User: The target is tubulin-specific chaperone A: MADPRIKQIKIKTGVVKRLTKEKESYEKEAVQLEEKLEKMKADGKDEHDIRKQGEVLQESRSMVPDTVRRLKKAYAELEELLEKESDLSEVEEFTQAKEALKLAEPIVA
The starting binder is a nanobody: EVQLVESGGGLVQAGGSLRLFCAASGFTSDDYYISWLRQAPGKRREWVALIDDDGYTSYADSVKDRFTISRDNAKNTVSLQMNSLKPEDTAIYFCARGQRGKSPLLEEAYDYWGQGTQVTVSS

Predicted starting complex, target first:
């Protein structure tokens, strides 16, 4: 069954799911990088290496709001698609899209 | 097996343009992105740009508006168009495969690396 509406639901669901996961990953990474930076300072590591580590930490922190902005757009597009295609509410892909929106909702609210 | 092969490097005058190519064989997953990174003589490797399987692109501030990363899915290549080149862009340029959700500045995000291609910008 090659219904293009179902294919689009699946694609947009994937984007929402990946961005939700990436947001969590960047938050965890930032915590780990901050801990590493503090250890490097305490150990008296080379100043250039400390500065480079700080740049990585700052970039990782900035990825969170960037990912949230991308997730908000993907969330809205998937919501709009599900509303337009409400006659597909019984297919598995529609249910999986609803679940993806539910998991992303606290992030985008 | 994933293999990444860079090409297109060379000597170019300041203000000029150059296009790099990264041939990515065996790469078929949407959990990854492809980055360009560069290493100037005597300096640490720095991230330049990335593109993921969804078509999202991101650039280091130092190359924003001068460089454009793109994909050619028919040829399984990622390219980096470099315009308005400056002597400080002189470096060995690498393409590398990074894991989504890990910062592109973090070298441990990358599991496969090309061998690099030299770009030299003369004044």
């Amino acid at each position: 069954m090659a219904d293009p509406r179902i294919k689009q639901i699946k694609i947009k669901t994937g984007v929402v799911k990946r961005l939700t996961k990436e947001k969590e990953s960047y938050e965890k990474e930032a915590v780990q990088l901050e801990e590493k930076l503090e250890k490097m300072k305490a150990d008296g590591k080379d100043e250039h290496d400390i500065r480079k580590q700080g740049e990585v930490l700052q970039e990782s922190r900035s990825m969170v709001p960037d990912t949230v902005r991308r997730l908000k757009k993907a969330y809205a597009e998937l919501e709009e698609l599900l509303e337009k295609e409400s006659d597909l509410s019984e297919v598995e892909e529609f249910t999986q899209a609803k679940e993806a929106l539910k998991l992303a909702e606290p992030i985008v609210a | 097996e994933v293999q990444l092969v860079e090409s297109g490097g060379g000597l170019v005058q300041a203000g000029g343009s150059l296009r790099l190519f990264c041939a990515a064989s065996g790469f078929t997953s949407d959990d990854y992105y492809i980055s360009w990174l560069r290493q100037a003589p005597g300096k640490r490797r720095e991230w330049v740009a990335l593109i993921d399987d969804d078509g999202y692109t991101s650039y280091a501030d130092s190359v924003k508006d001068r460089f454009t990363i793109s994909r050619d899915n028919a040829k399984n290549t990622v390219s980096l168009q470099m315009n308005s080149l400056k002597p400080e862009d002189t470096a060995i340029y690498f393409c590398a495969r990074g894991q989504r959700g890990k910062s592109p500045l973090l070298e441990e995000a990358y599991d496969y690396w090309g061998q690099g291609t030299q770009v030299t910008v003369s004044s």
Where do they meet?

Model: Structures and outcomes here are all computational predictions, not measurements. Numbering runs sequentially along each chain.

The nanobody sits on a highly charged helical surface. Its D30 (CDR1) and D54 (CDR2) form salt bridges with target R18, while its D52 and Y56 (CDR2) meet target R70. In CDR3, R100 pairs with target E22, S103 makes a backbone hydrogen bond to target E29, L105 rests on target V56 and E59, and L106 on target E29 and L33. Framework R44 pairs with target D49.

User: Does binding survive R100S, in CDR3, intact?

Model: No, it is predicted to weaken sharply. R100 lies against target R18 and E22 and forms a salt bridge with the latter, whereas the serine variant has no reliable placement. Arginine's reach and charge probably outweigh any repulsion from nearby target R18 and R70.

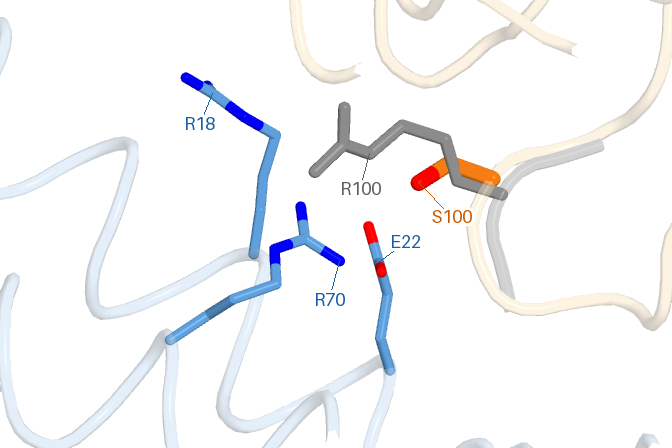
R100S laid onto the earlier pose, with the old side chain gray, the new one orange, and target R18, E22 and R70 blue. Each close-up shows one of several predicted models, with close polar atoms joined by dashes; the description keeps to bonds found in a majority of the models.

User: True or false: Y56I, in CDR2, strengthens binding.

Model: False; predicted binding gets far weaker. Tyrosine rests against target R70, and with isoleucine no convincing complex emerges. A branched side chain may be a poor substitute for a flat ring beside arginine.

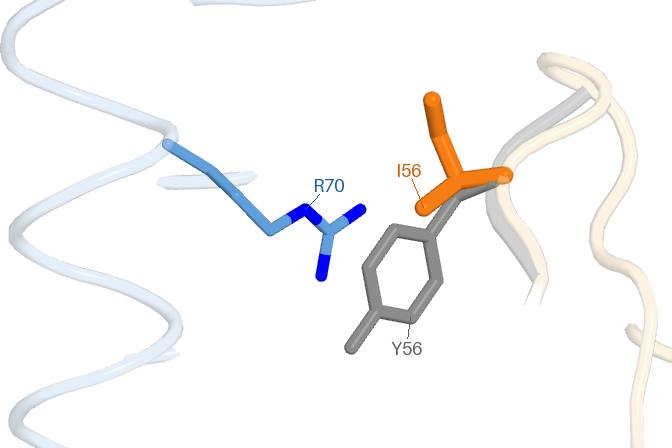
Y56I laid onto the earlier pose beside target R70.

User: Is the CDR3 variant S103T predicted to be the better binder?

Model: Yes, predicted better, and it becomes the current lead. Threonine keeps the backbone hydrogen bond to target E29 and adds packing against target E29 and S60, plausibly through its extra methyl group. Binder G101 also gains a backbone hydrogen bond to target S25.

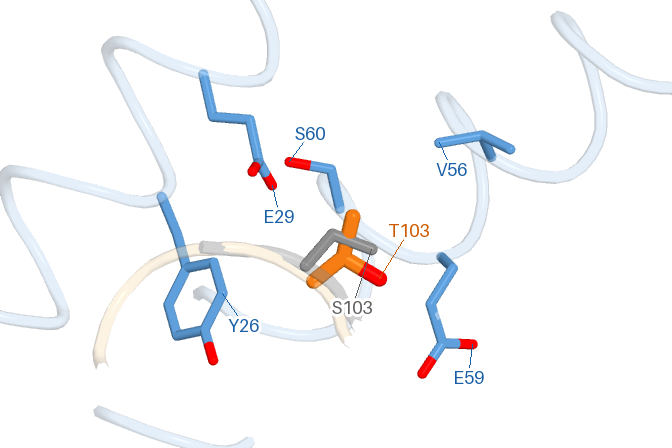
S103T among target Y26, E29, V56, E59 and S60.

User: Does G101M, in the same loop, strengthen the current lead's hold?

Model: No, computed binding gets much weaker. Glycine's backbone bonds to target S25, but the methionine variant finds no dependable fit. The loop may lack room for a side chain here.

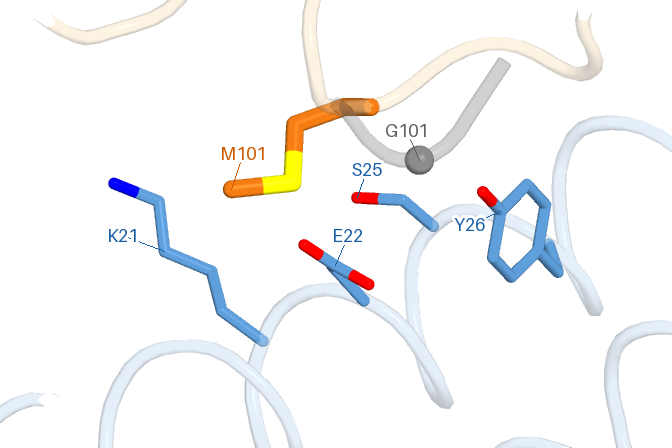
G101M with target K21, E22, S25 and Y26.

User: Would D31W, in CDR1, be worth keeping?

Model: No, predicted binding declines. D31 only grazes target K21, while tryptophan lies against target R18 and K21. The added contact may not repay the loss of negative charge near these basic residues.

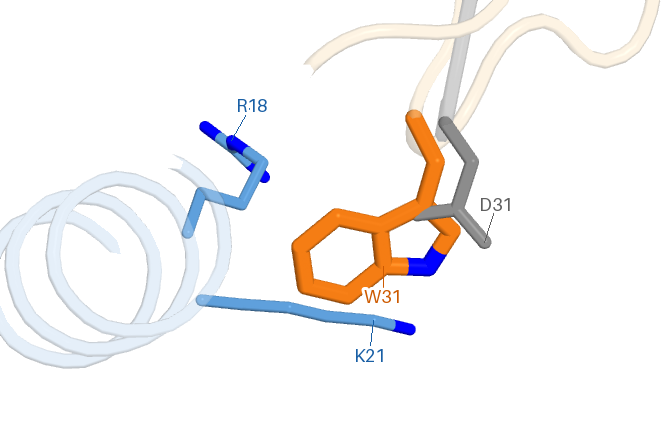
D31W beside target R18 and K21.

User: Does binding come through R100Y intact?

Model: No, it is expected to weaken. Tyrosine still contacts target R18 and E22 but cannot form the salt bridge to E22, which suggests that the charge matters. Binder D30 also loses its packing and salt bridge with target R18, and binder G101 its bond to target S25.

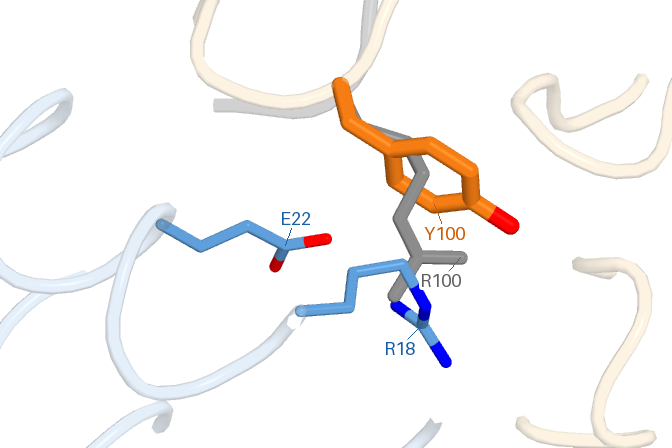
R100Y beside target R18 and E22.

User: True or false: K102Y, in CDR3, strengthens binding.

Model: False; modelled binding gets weaker. Lysine merely brushes target Y26 and E29, whereas tyrosine settles against E29. A positive charge near that glutamate may be worth more than closer contact.

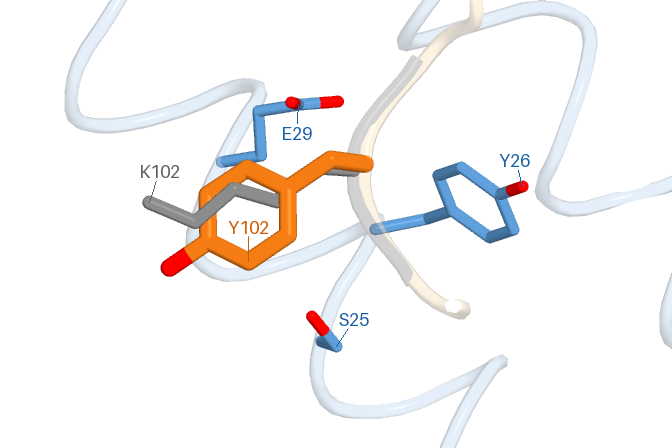
K102Y with target S25, Y26 and E29.

User: Is K102D predicted to be the better binder?

Model: No, predicted far worse than the current lead, with no trustworthy arrangement on the target. Aspartate would put a negative charge near target E29, where lysine offers a positive one. Repulsion could explain why it fares worse than neutral tyrosine.

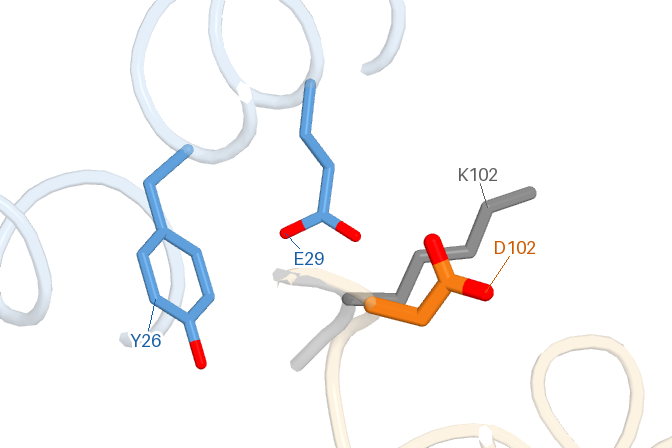
K102D laid onto the earlier pose near target Y26 and E29.

User: Does Y56W strengthen the binder's hold?

Model: No, predicted binding gets weaker. In the current lead, Y56 hydrogen-bonds to target D66 as well as resting on target R70. Tryptophan keeps the R70 contact and reaches target M63, but the D66 bond goes, as does binder G101's bond to target S25. The larger ring may shift the fit.

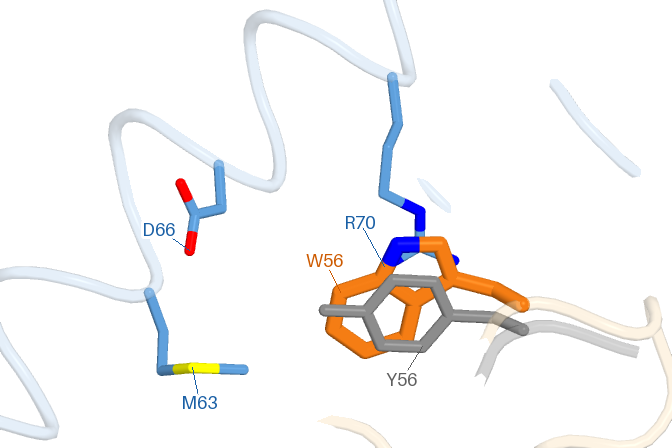
Y56W with target M63, D66 and R70.

User: If D52W were adopted in CDR2, would it be worth keeping?

Model: No, computed binding declines steeply. D52 forms a salt bridge with target R70, despite sitting near the like-charged target E22. Tryptophan leaves the complex uncertain, probably because it removes that pairing and adds bulk.

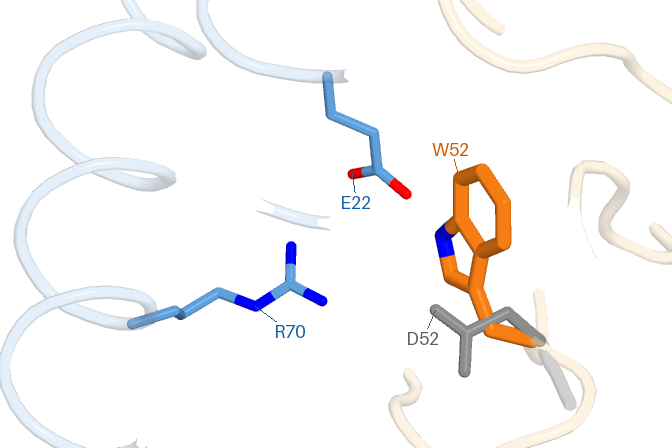
D52W laid onto the earlier pose near target E22 and R70.

User: Does binding survive L105N, in CDR3?

Model: Yes, it is predicted to stay about the same, so the current lead keeps leucine. Leucine contacts target V56 and E59; asparagine gives up V56 but stays against E59 and hydrogen-bonds to it. Binder T103 also trades packing against target E29 for another hydrogen bond to it. These exchanges seem to cancel.

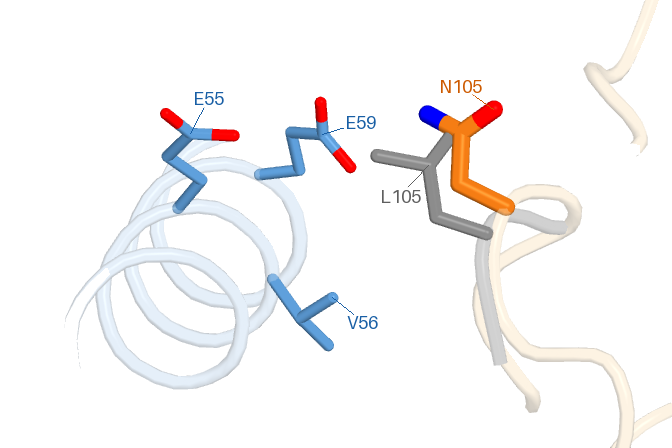
L105N with target E55, V56 and E59.

User: True or false: G101S strengthens binding.

Model: False; expected binding gets far weaker. Where glycine bonds through its backbone to target S25, serine yields no settled placement. Since even this small residue fares like methionine, the loop probably needs glycine's tiny size or backbone freedom.

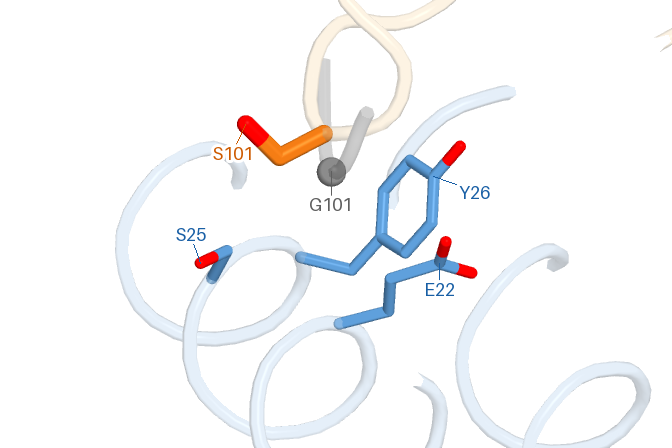
G101S with target E22, S25 and Y26.

User: Is the Y56Q variant predicted to bind better?

Model: No, predicted far worse. Glutamine still touches target R70 but loses tyrosine's hydrogen bond to target D66. A new contact between binder P104 and target M63 apparently cannot make up for the missing bond and ring.

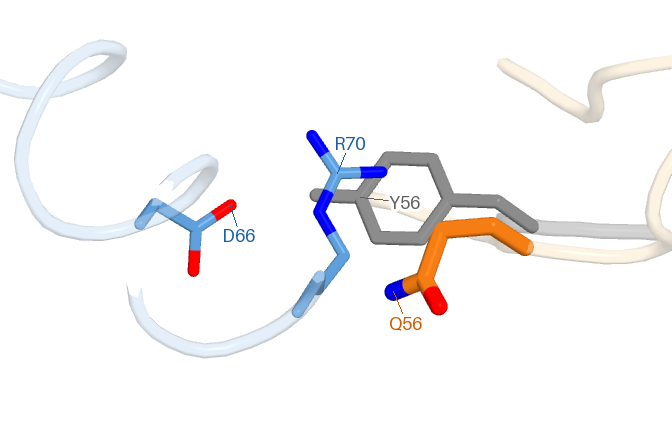
Y56Q beside target D66 and R70.

User: Does Y56N tighten the hold on the target?

Model: No, modelled binding gets much weaker. Asparagine likewise keeps contact with target R70 without bonding to target D66, and binder D30 stops packing against target R18. Tryptophan is the least damaging replacement for Y56, suggesting that an aromatic face matters.

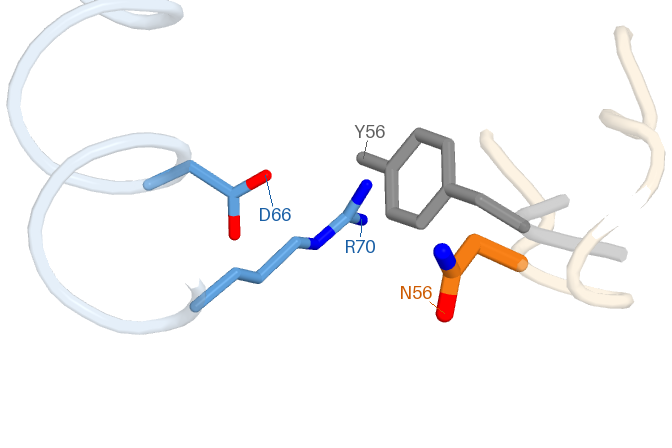
Y56N beside target D66 and R70.

User: Would S58K, in CDR2, be worth keeping?

Model: Yes, predicted binding improves, and it joins S103T in the current lead. Serine has no consistent contact with the target. Lysine forms a salt bridge with target E59 and lies against target M63, so both its charged tip and its long hydrocarbon stem probably help.

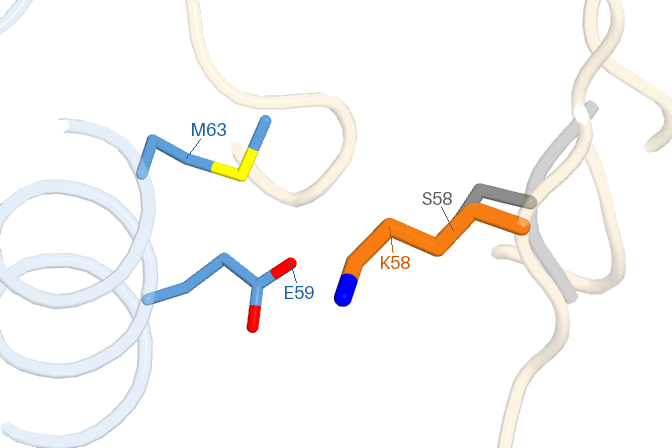
S58K with target E59 and M63.

User: Does binding survive T103K intact?

Model: No, it is predicted to weaken greatly. Threonine fits against target E29 and S60, with a backbone bond to E29, while the lysine variant cannot be placed reliably. Despite the acidic surroundings, lysine may be too long for this spot.

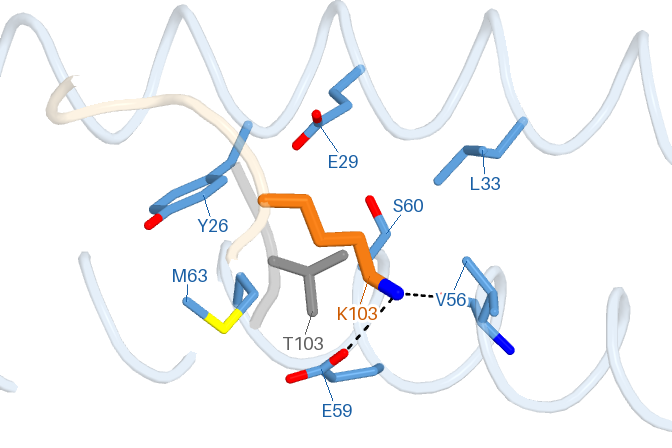
T103K laid onto the earlier pose among target residues including E29, E59 and S60.

User: True or false: D53S, in CDR2, strengthens binding.

Model: True, predicted binding improves, making this the current lead. Aspartate has no lasting target contact and serine only skims target R18, so the contacts do not explain the gain.

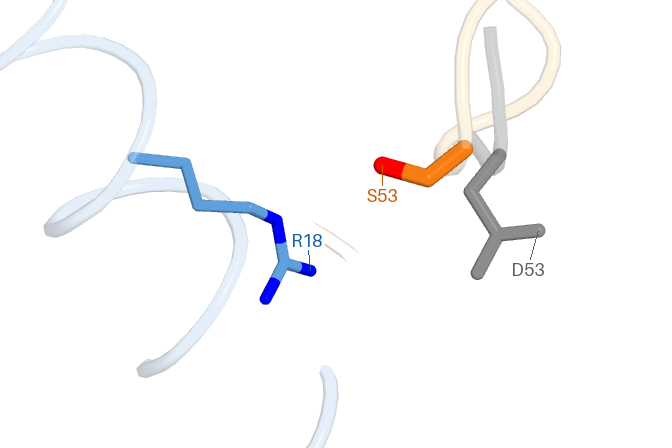
D53S near target R18.

User: Which variant ranks highest overall?

Model: The one combining D53S, S58K and S103T, which has a confidently modelled interface and is predicted to bind far better than the start: EVQLVESGGGLVQAGGSLRLFCAASGFTSDDYYISWLRQAPGKRREWVALIDSDGYTKYADSVKDRFTISRDNAKNTVSLQMNSLKPEDTAIYFCARGQRGKTPLLEEAYDYWGQGTQVTVSS

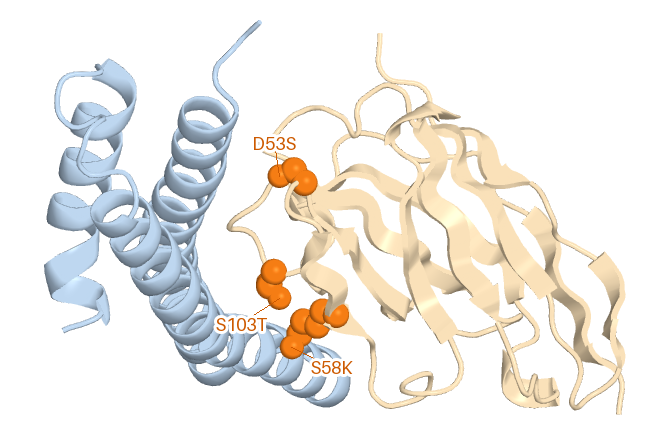
The whole complex, with the target pale blue, the binder pale orange, and the side chains changed by D53S, S58K and S103T as orange spheres.

User: What does this target want from a binder?

Model: The predictions favor matched charges: binder aspartates at 30 and 54 for target R18 and at 52 for target R70, arginines at 44 and 100 for target D49 and E22 respectively, and lysines at 58 for target E59 and at 102 near target E29.

For shape, they favor binder Y56 against target R70, G101 beside target S25, and compact T103 against target E29 and S60. Binder position 53 does better with serine than aspartate, while 105 accepts leucine or asparagine.

They disfavor replacing the binder's G101, swapping out its Y56 ring, putting a long lysine at 103, or trading away the charges at 31, 52, 100 and 102, even when an aromatic replacement touches more of the target.